A binder for this site on PhoU, a phosphate-specific transport system accessory protein from Paracoccaceae, faces two kinds of chemistry. The target's helices present a patch of methionines and aromatic rings beside a polar surface where acidic and basic side chains intermingle. All structures and outcomes described here were computed, and none was measured.

Target sequence: MSDKHIVSGFDRDLASIEASVAQLGSMARDALHDAVQACILRDTQIAARVQAGDKALDQLETQTRMATIKLLALRAPSAVDLRFVLAVLEICAHLERCGDYAKNIAKRSLALGPHGQLIGTDRALLRMSDAVTQMLADALAAFLDRDTDKARAVIEADLDTDQRYNSLFRGLLTYMMEDPRNITAGMHLHFVAKNLERIGDRATGIAEQVVYHVTGEIPDQERPREDPYTSPDGRMNGQN

Starting binder: MRKRRKDDRDDQELLKFFKKILRKLIKDPEKNGDNDPDYIKQLKKLLKGIKKFAKRIMRENEEEELEEQ

Structure prediction before any mutation:
């Protein structure tokens, strides 16, 4: 049985946008990998490469967003296609943020001195980095394959990421209490851990977009408020 | 663009979060296991050190902004 296939202009434009999203994802994951390596190795050349690469990521994000808007303006997408194209805009924003967080991680390698290399903290950071990198890869694969089961697995994996961050926080607290000379390195390592947790949050956000795109369901979230830094206004309402 | 401003805000929020946790540990020793005065003294010393670190980071960010003008 032969299958004749005609590709429309919309299908070609969409495929090009999907390729750009995949490339953005690859660039974000490479930046994350290099940023963590720069931090662990105290390598300023790797850190500089991450900083320099952020421009290319931002440019591709802008180009992908513009191509997506042009596709919407020139085509009359169905409701399913409209949801997918709108999800692309959100996913591009998430990936750009991941690039920012990778750049922040690389910045800490420049501030860390020659002391404090190795130890269980470095291993925990590497393991967290690997987990978050896999979450981001899986979220993007779920998006491109429209695979809600994979997307839901990413959302579940974020619980493990939260636990890894809490464990690192407590270990870093102990490390800094043992000797005041450890405070500078401990705080920079804490910034690294928090930026990794933020990348995990972005991977979860991408996975939520996949579920919305495929099912039409808006995420049902009545989460307790436990994160003081998600409130940037810093209101002093008798808070602790 | 203005990505440096976002980074500065994130640093401030994270430092505020860390200080908030330490203040809670100092005021509620029962959650920390007991009322060991040496442990409370160590927490207060850590809080002072983190305040110094926070002040240094904010000064360094301000100097970088001035140099880029």
């Amino acid at each position: 049985m032969s299958d004749k296939h005609i590709v429309s202009g919309f299908d070609r434009d969409l495929a090009s946008i999907e390729a750009s999203v995949a490339q953005l994802g690859s660039m974000a994951r490479d930046a994350l990998h290099d940023a963590v390596q720069a931090c662990i190795l105290r390598d300023t050349q790797i850190a500089a490469r991450v900083q320099a690469g952020d421009k290319a990521l931002d440019q591709l994000e802008t180009q992908t967003r513009m191509a997506t808007i042009k596709l919407l303006a020139l085509r009359a997408p169905s409701a399913v296609d409209l949801r997918f194209v709108l999800a692309v805009l959100e996913i591009c924003a998430h990936l750009e943020r991941c690039g920012d967080y990778a750049k922040n991680i690389a910045k800490r390698s420049l501030a860390l001195g020659p002391h404090g290399q190795l130890i269980g903290t470095d291993r925990a950071l590497l393991r967290m980095s690997d987990a978050v990198t896999q979450m981001l890869a899986d979220a993007l694969a779920a998006f491109l394959d429209r695979d809600t089961d994979k997307a839901r697995a990413v959302i579940e994996a974020d619980l493990d990421t939260d636990q890894r961050y809490n464990s690192l926080f407590r270990g870093l607290l102990t490390y800094m209490m043992e000797d005041p000379r450890n405070i500078t390195a401990g705080m920079h390592l804490h910034f690294v851990a928090k930026n990794l947790e933020r990348i995990g949050d972005r991977a979860t956000g991408i996975a939520e977009q996949v579920v919305y795109h495929v099912t039409g369901e808006i995420p049902d979230q009545e989460r307790p408020r436990e994160d003081p830094y998600t409130s940037p206004d810093g209101r002093m309402n008798g808070q602790n | 663009m203005r990505k440096r401003r976002k980074d500065d805000r994130d640093d401030q929020e994270l430092l505020k979060f860390f200080k908030k946790i330490l203040r809670k540990l100092i005021k509620d020793p029962e959650k920390n296991g007991d009322n060991d005065p040496d442990y409370i003294k160590q927490l207060k010393k850590l809080l002072k050190g983190i305040k110094k670190f926070a002040k240094r980071i904010m000064r360094e960010n301000e100097e970088e902004e001035l140099e880029e003008q």

In the starting model of the 69-residue minibinder, helix 1 made salt bridges through K3, D10 and D11, then crossed the nonpolar patch with L14, L15, F17, F18 and I21. Helix 2 lay along the target from L173 to F191. Each candidate was made from the best design so far and compared with it.

## Candidate 1: K3Y/K20H/L46Y

K3Y/K20H/L46Y scored far below the starting design. Binder K3 had formed salt bridges with target D54, D58, E96 and D100, binder L46 had nestled among target L173, M176, M177 and I183, and binder K20 had no stable partner. The variant could not be placed reliably, so lost charge pairing and crowding by tyrosine were only possible explanations.

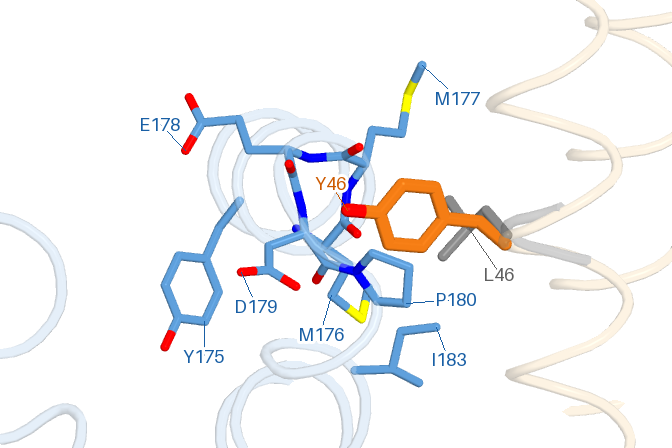
L46Y laid onto the earlier pose near target M176, M177 and I183, with the old side chain gray, the new one orange and target residues blue. Here and below, any dashes link polar atoms that lie close in one sampled model; a bond that most other predictions lack is treated as absent in the text.

## Candidate 2: D11G/K24V

Predicted affinity decreased with D11G/K24V. On helix 1, glycine removed a salt bridge to target R108, while valine gained contact with target L173. The pose shifted, and binder L15 left target F191. Glycine may also have destabilized the helix, but the two effects were not separated.

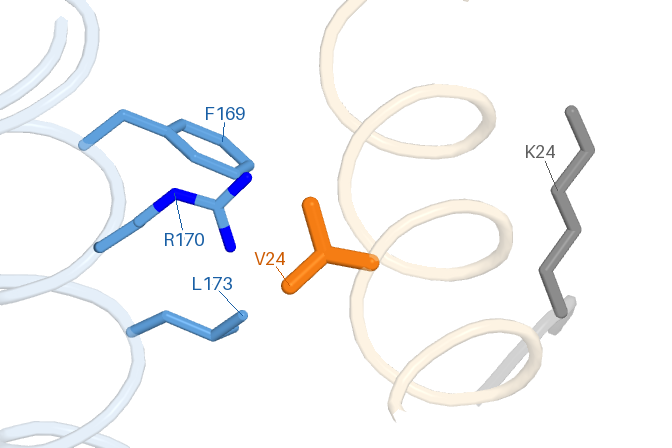
K24V near target F169, R170 and L173, with the old binder laid onto the new pose.

## Candidate 3: E13Q

E13Q ranked about level with the starting design, which was retained. This helix 1 glutamate had no persistent target contact, and glutamine only grazed target R198, so removing the charge apparently cost little.

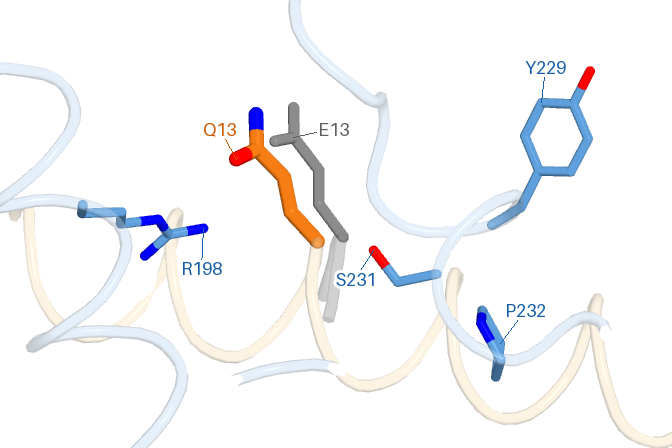
E13Q with target R198 and Y229.

## Candidate 4: F18T

F18T scored far above the starting design and became the best design so far. On helix 1, phenylalanine had rested against target F169, L173, M176, M187 and H190. Threonine kept contact with F169 and H190 and formed a hydrogen bond to the histidine.

Elsewhere, binder D11 gained a hydrogen bond to target N104, binder E13 a salt bridge to target R198, and binder F17 contact with target Y165. The smaller side chain may have let the helix settle more favorably while giving the histidine a polar partner.

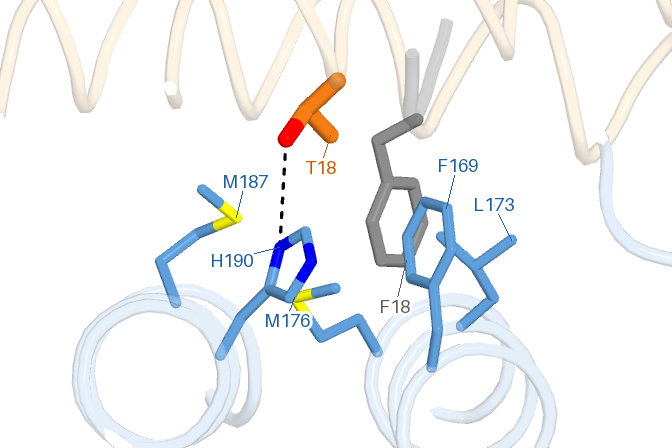
F18T with target F169, L173, M176, M187 and H190.

## Candidate 5: D7R

The predicted effect of D7R was neutral, and it was not kept. The helix 1 aspartate had only brushed target K103 and N104. Arginine leaned on N104 but brought its positive charge near target K107, which also paired with binder E64. Binder D11 lost its hydrogen bond, and these gains and losses may have cancelled.

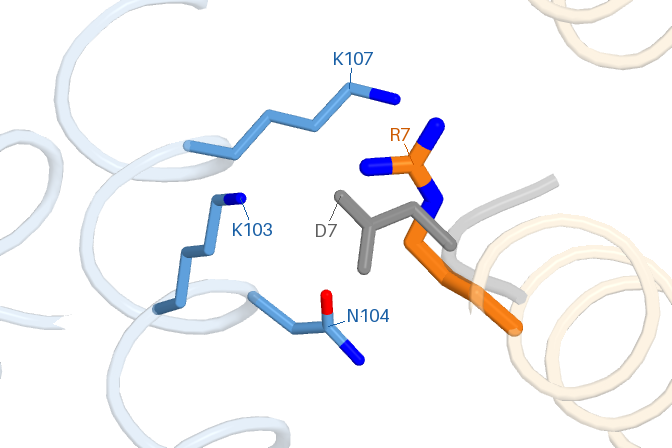
D7R beside target K103, N104 and K107.

## Candidate 6: K3N/L43F

K3N/L43F ranked worse than the best design so far. Asparagine at the start of helix 1 gave up the salt bridges to target D54, D58, E96 and D100, retaining only a marginal contact with E96. On helix 2, phenylalanine met target M177 as leucine had. Losing a positive charge from an acidic cluster was the likelier cause, though it was not isolated.

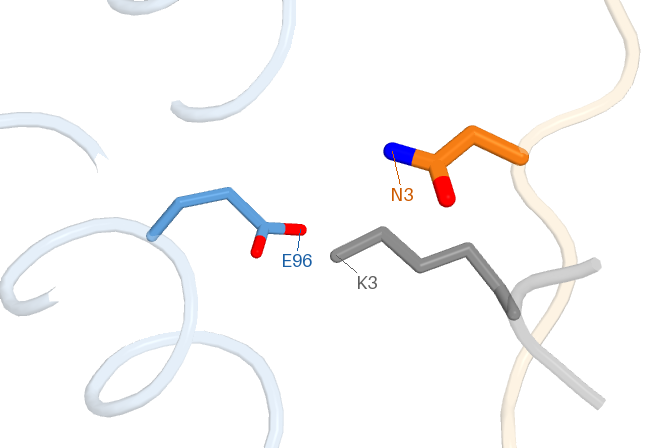
K3N near target E96, with the old binder laid onto the new pose.

## Candidate 7: D11S/F17I

With D11S/F17I, predicted affinity decreased sharply. Binder D11 had paired with target K107 and R108, hydrogen-bonded to N104 and touched F191, while binder F17 had lain against target Y165 and F169. No dependable pose emerged, leaving it unclear whether helix 1 missed the charge, the aromatic ring or both.

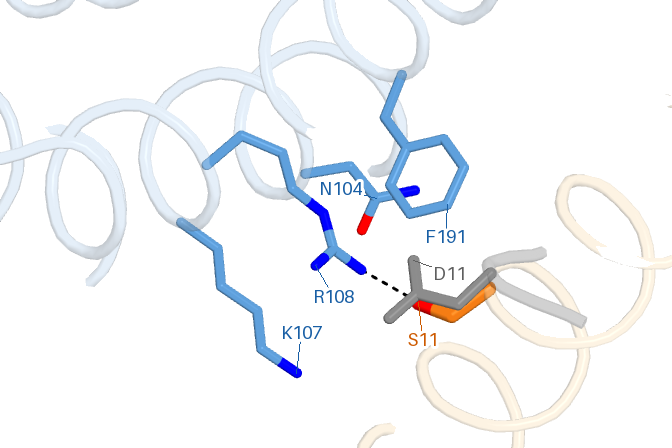
D11S with target N104, K107, R108 and F191.

## Candidate 8: D10E/K31M/L46A

D10E/K31M/L46A scored far below the best design so far. The binder adopted a different pose, in which its E10 formed salt bridges with target K194 and R198 and loop position 31 lost contact with target R235. Alanine on helix 2 reached only target I183, whereas leucine had also covered M176 and M177. Uncovering those methionines plausibly contributed, although the other changes prevented a firm attribution.

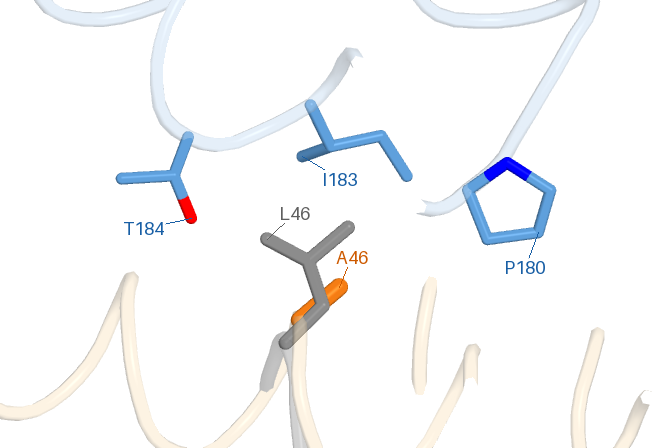
L46A near target P180, I183 and T184, with the old binder laid onto the new pose.

## Candidate 9: F53I

F53I had a strongly negative predicted effect. The helix 2 phenylalanine had spanned target T184, M187, H188 and F191, and with isoleucine the binder had no reliable placement. A shorter, branched side chain probably could not replace the broad ring, despite being hydrophobic too.

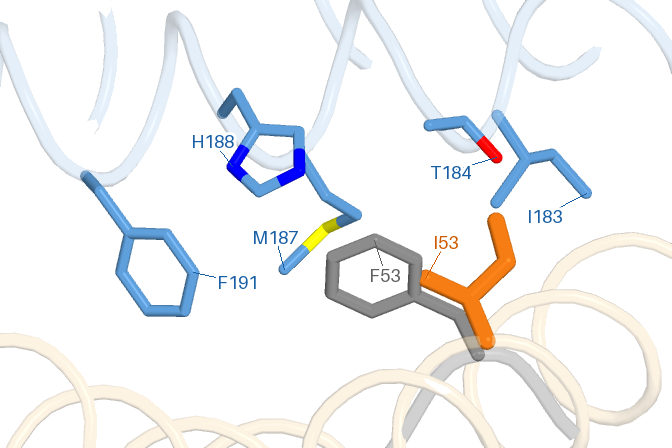
F53I laid onto the earlier pose, with target T184, M187, H188 and F191.

## Candidate 10: D10E/Q42K

Predicted affinity increased with D10E/Q42K, and both substitutions were carried forward. Binder D10 had by now only glancing contacts. The longer glutamate formed a salt bridge with target R97, a hydrogen bond with Y101 and a backbone hydrogen bond with R198. Binder D7 also paired with target R97, although the neighboring contacts gained with F18T were lost.

On helix 2, lysine touched target M177 less than glutamine had, so the glutamate's reach was the more plausible source of the gain. D10E was never tested alone, however, and had fared badly in the company of K31M/L46A.

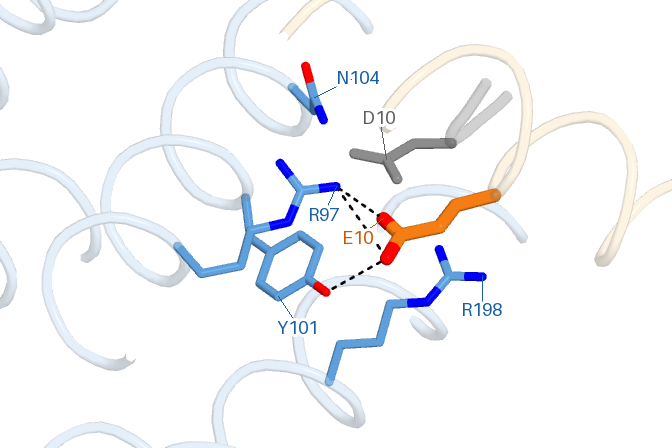
D10E with target R97, Y101, N104 and R198.

## Candidate 11: L14V/L25Q

L14V/L25Q left the ranking essentially unchanged and was not adopted. Valine on helix 1 preserved the contacts with target H190, F191 and K194, suggesting that a smaller aliphatic group sufficed there. Binder position 25 lost contact with target loop residue Y229 at no evident net cost.

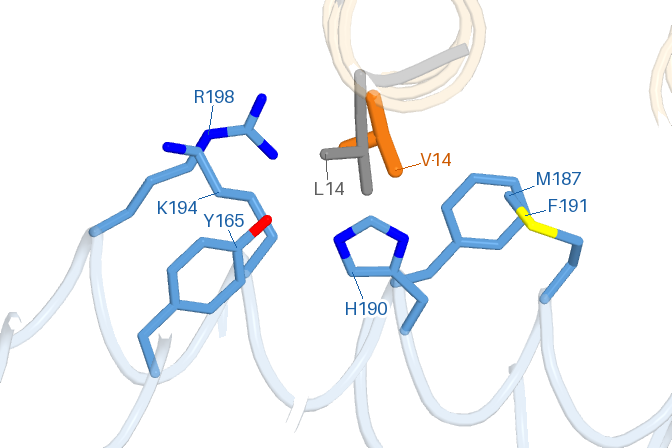
L14V with target H190, F191 and K194.

## Candidate 12: I21W/G49F

I21W/G49F ranked far worse than the best design so far. Tryptophan on helix 1 kept contact with target F169 and Y229 and added L173. Phenylalanine on helix 2 pressed against target P180 and I183, where glycine had scarcely reached I183. The added contacts did not explain the decline, though the extra bulk may have hindered a close fit.

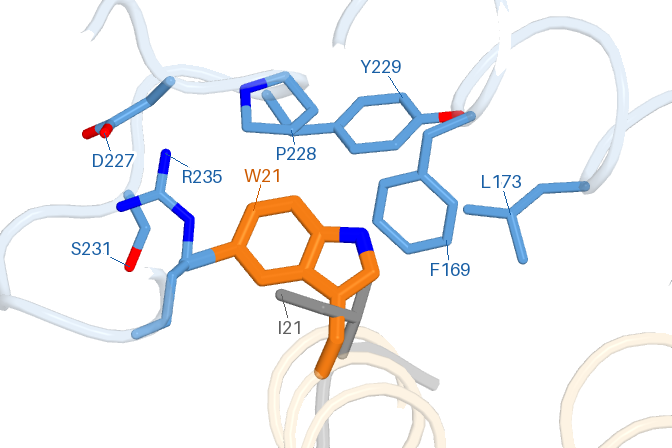
I21W with target F169, L173 and Y229.

## Candidate 13: T18I/N32S/F53R

The predicted effect of T18I/N32S/F53R was negative. Binder I18 touched target F169 and H190, and loop residue S32 just reached target G238. Binder R53 met target I183 and M187 and hydrogen-bonded to T184, but lacked the ring's contacts with H188 and F191. Binder E10 also lost target Y101. Removal of the ring was a reasonable suspect given F53I, but the other substitutions may have contributed.

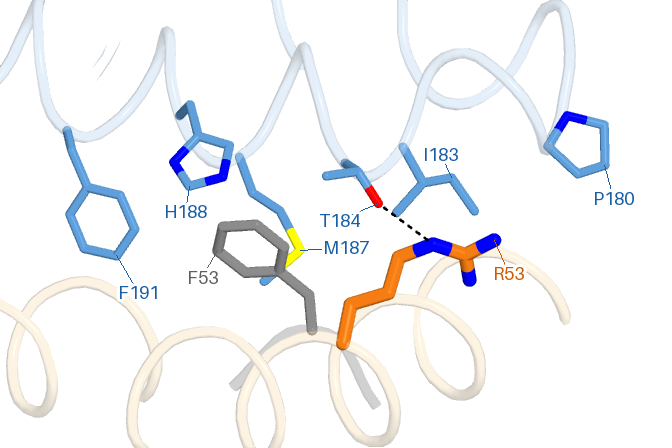
F53R with target I183, T184, M187, H188 and F191.

## Candidate 14: K24Q/D34S

K24Q/D34S scored on a par with the best design so far, which stayed in place. Binder K24 had lain against target Y229 and hydrogen-bonded to its backbone, whereas glutamine merely skimmed target D227. Binder loop position 34 had no lasting contact in either form. The link to this target loop therefore appeared dispensable.

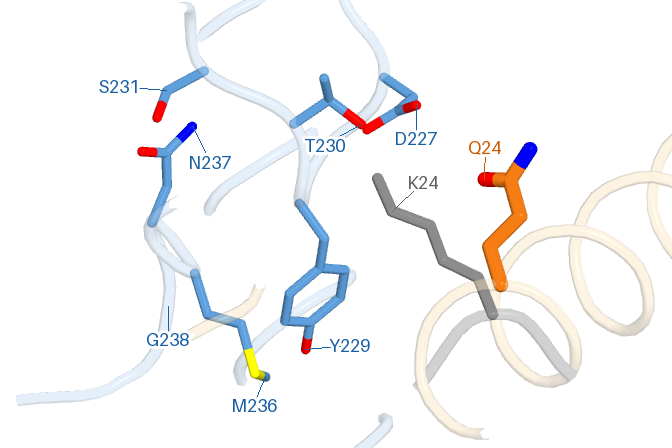
K24Q near target D227 and Y229.

## Candidate 15: K6R/K45R/I57F

K6R/K45R/I57F ranked better and became the best design so far. Binder R6 gained a salt bridge to target E96, despite lying close to the positive R97. On helix 2, R45 kept contact with target P180 and added a hydrogen bond to the backbone of M177. Binder F57 covered target R108, H188 and F191, where isoleucine had made little contact.

Binder K3 lost its salt bridge to target D100, which the reach of the arginines and the new ring presumably outweighed. No single substitution could be credited.

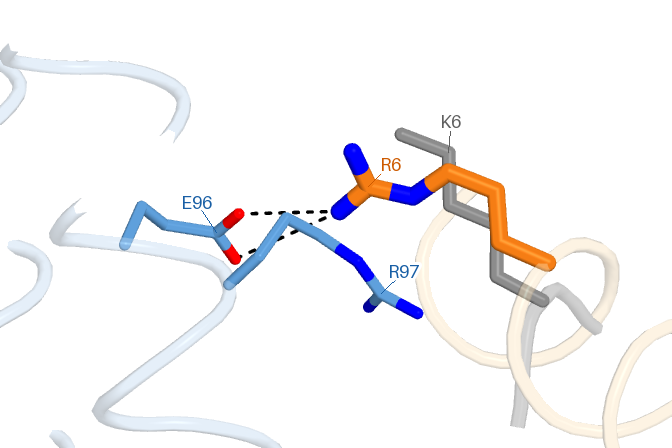
K6R beside target E96 and R97.

## Candidate 16: F17M/F53M

F17M/F53M brought a large decrease in predicted affinity. Binder position 17 exchanged target F169 and D227 for P228. Binder M53 kept the ring's partners, target T184, M187 and H188, but binder R56 lost its hydrogen bond to T184 and binder F57 left target R108. Flexible methionines may have supported the interface less well than flat rings, at either position or both.

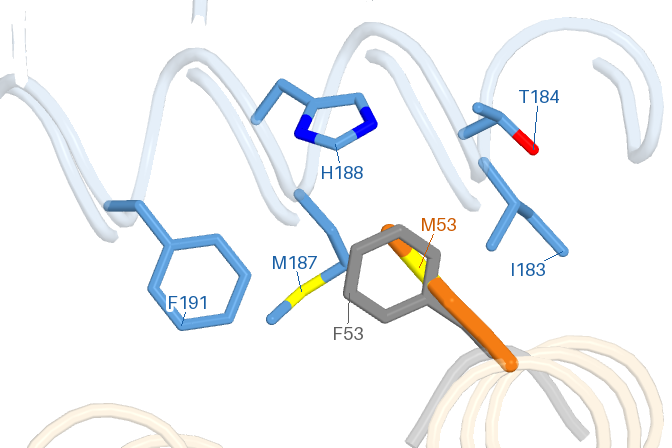
F53M with target T184, M187, H188 and F191.

## The final design and the target's preferences

Candidate 15 was the best design overall. It carried K6R/D10E/F18T/Q42K/K45R/I57F, had a confidently predicted interface and ranked far better than the start.

Final sequence: MRKRRRDDREDQELLKFTKKILRKLIKDPEKNGDNDPDYIKKLKRLLKGIKKFAKRFMRENEEEELEEQ

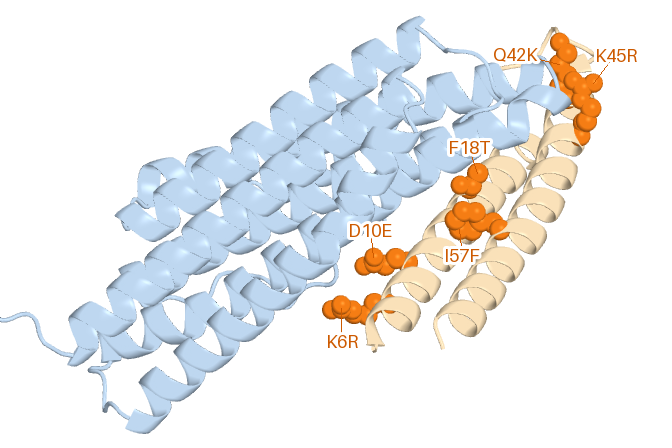
The whole final complex, with the target pale blue, the binder pale orange and side chains that differ from the start as orange spheres.

On the nonpolar patch, the predictions favored side chains matched in size to their positions. The clearest case was a small, polar threonine at binder position 18, facing target F169 and H190. Phenylalanine was favored at binder position 53, over target M187 and H188. Combined substitutions also pointed to phenylalanine at binder positions 17 and 57, and to leucine at 46, against target M176, M177 and I183. Aliphatic binder residues, including L14, L15, I21 and I50, completed this surface.

On the polar side, the predictions favored complementary charges with enough reach: binder K3 and R6 toward the acidic cluster around target E96, and binder E10 toward target R97 and Y101. Both candidates that replaced binder D11 ranked worse, though each carried another substitution. At the rim, binder R45 and R56 supplied hydrogen bonds.

The predictions argued against replacing the ring at binder position 53. Less directly, they disfavored removing the ring at 17 or the charge at 3, putting alanine or tyrosine at 46, and adding large aromatics at 21 and 49 together. Touching more target residues did not by itself make a design rank better.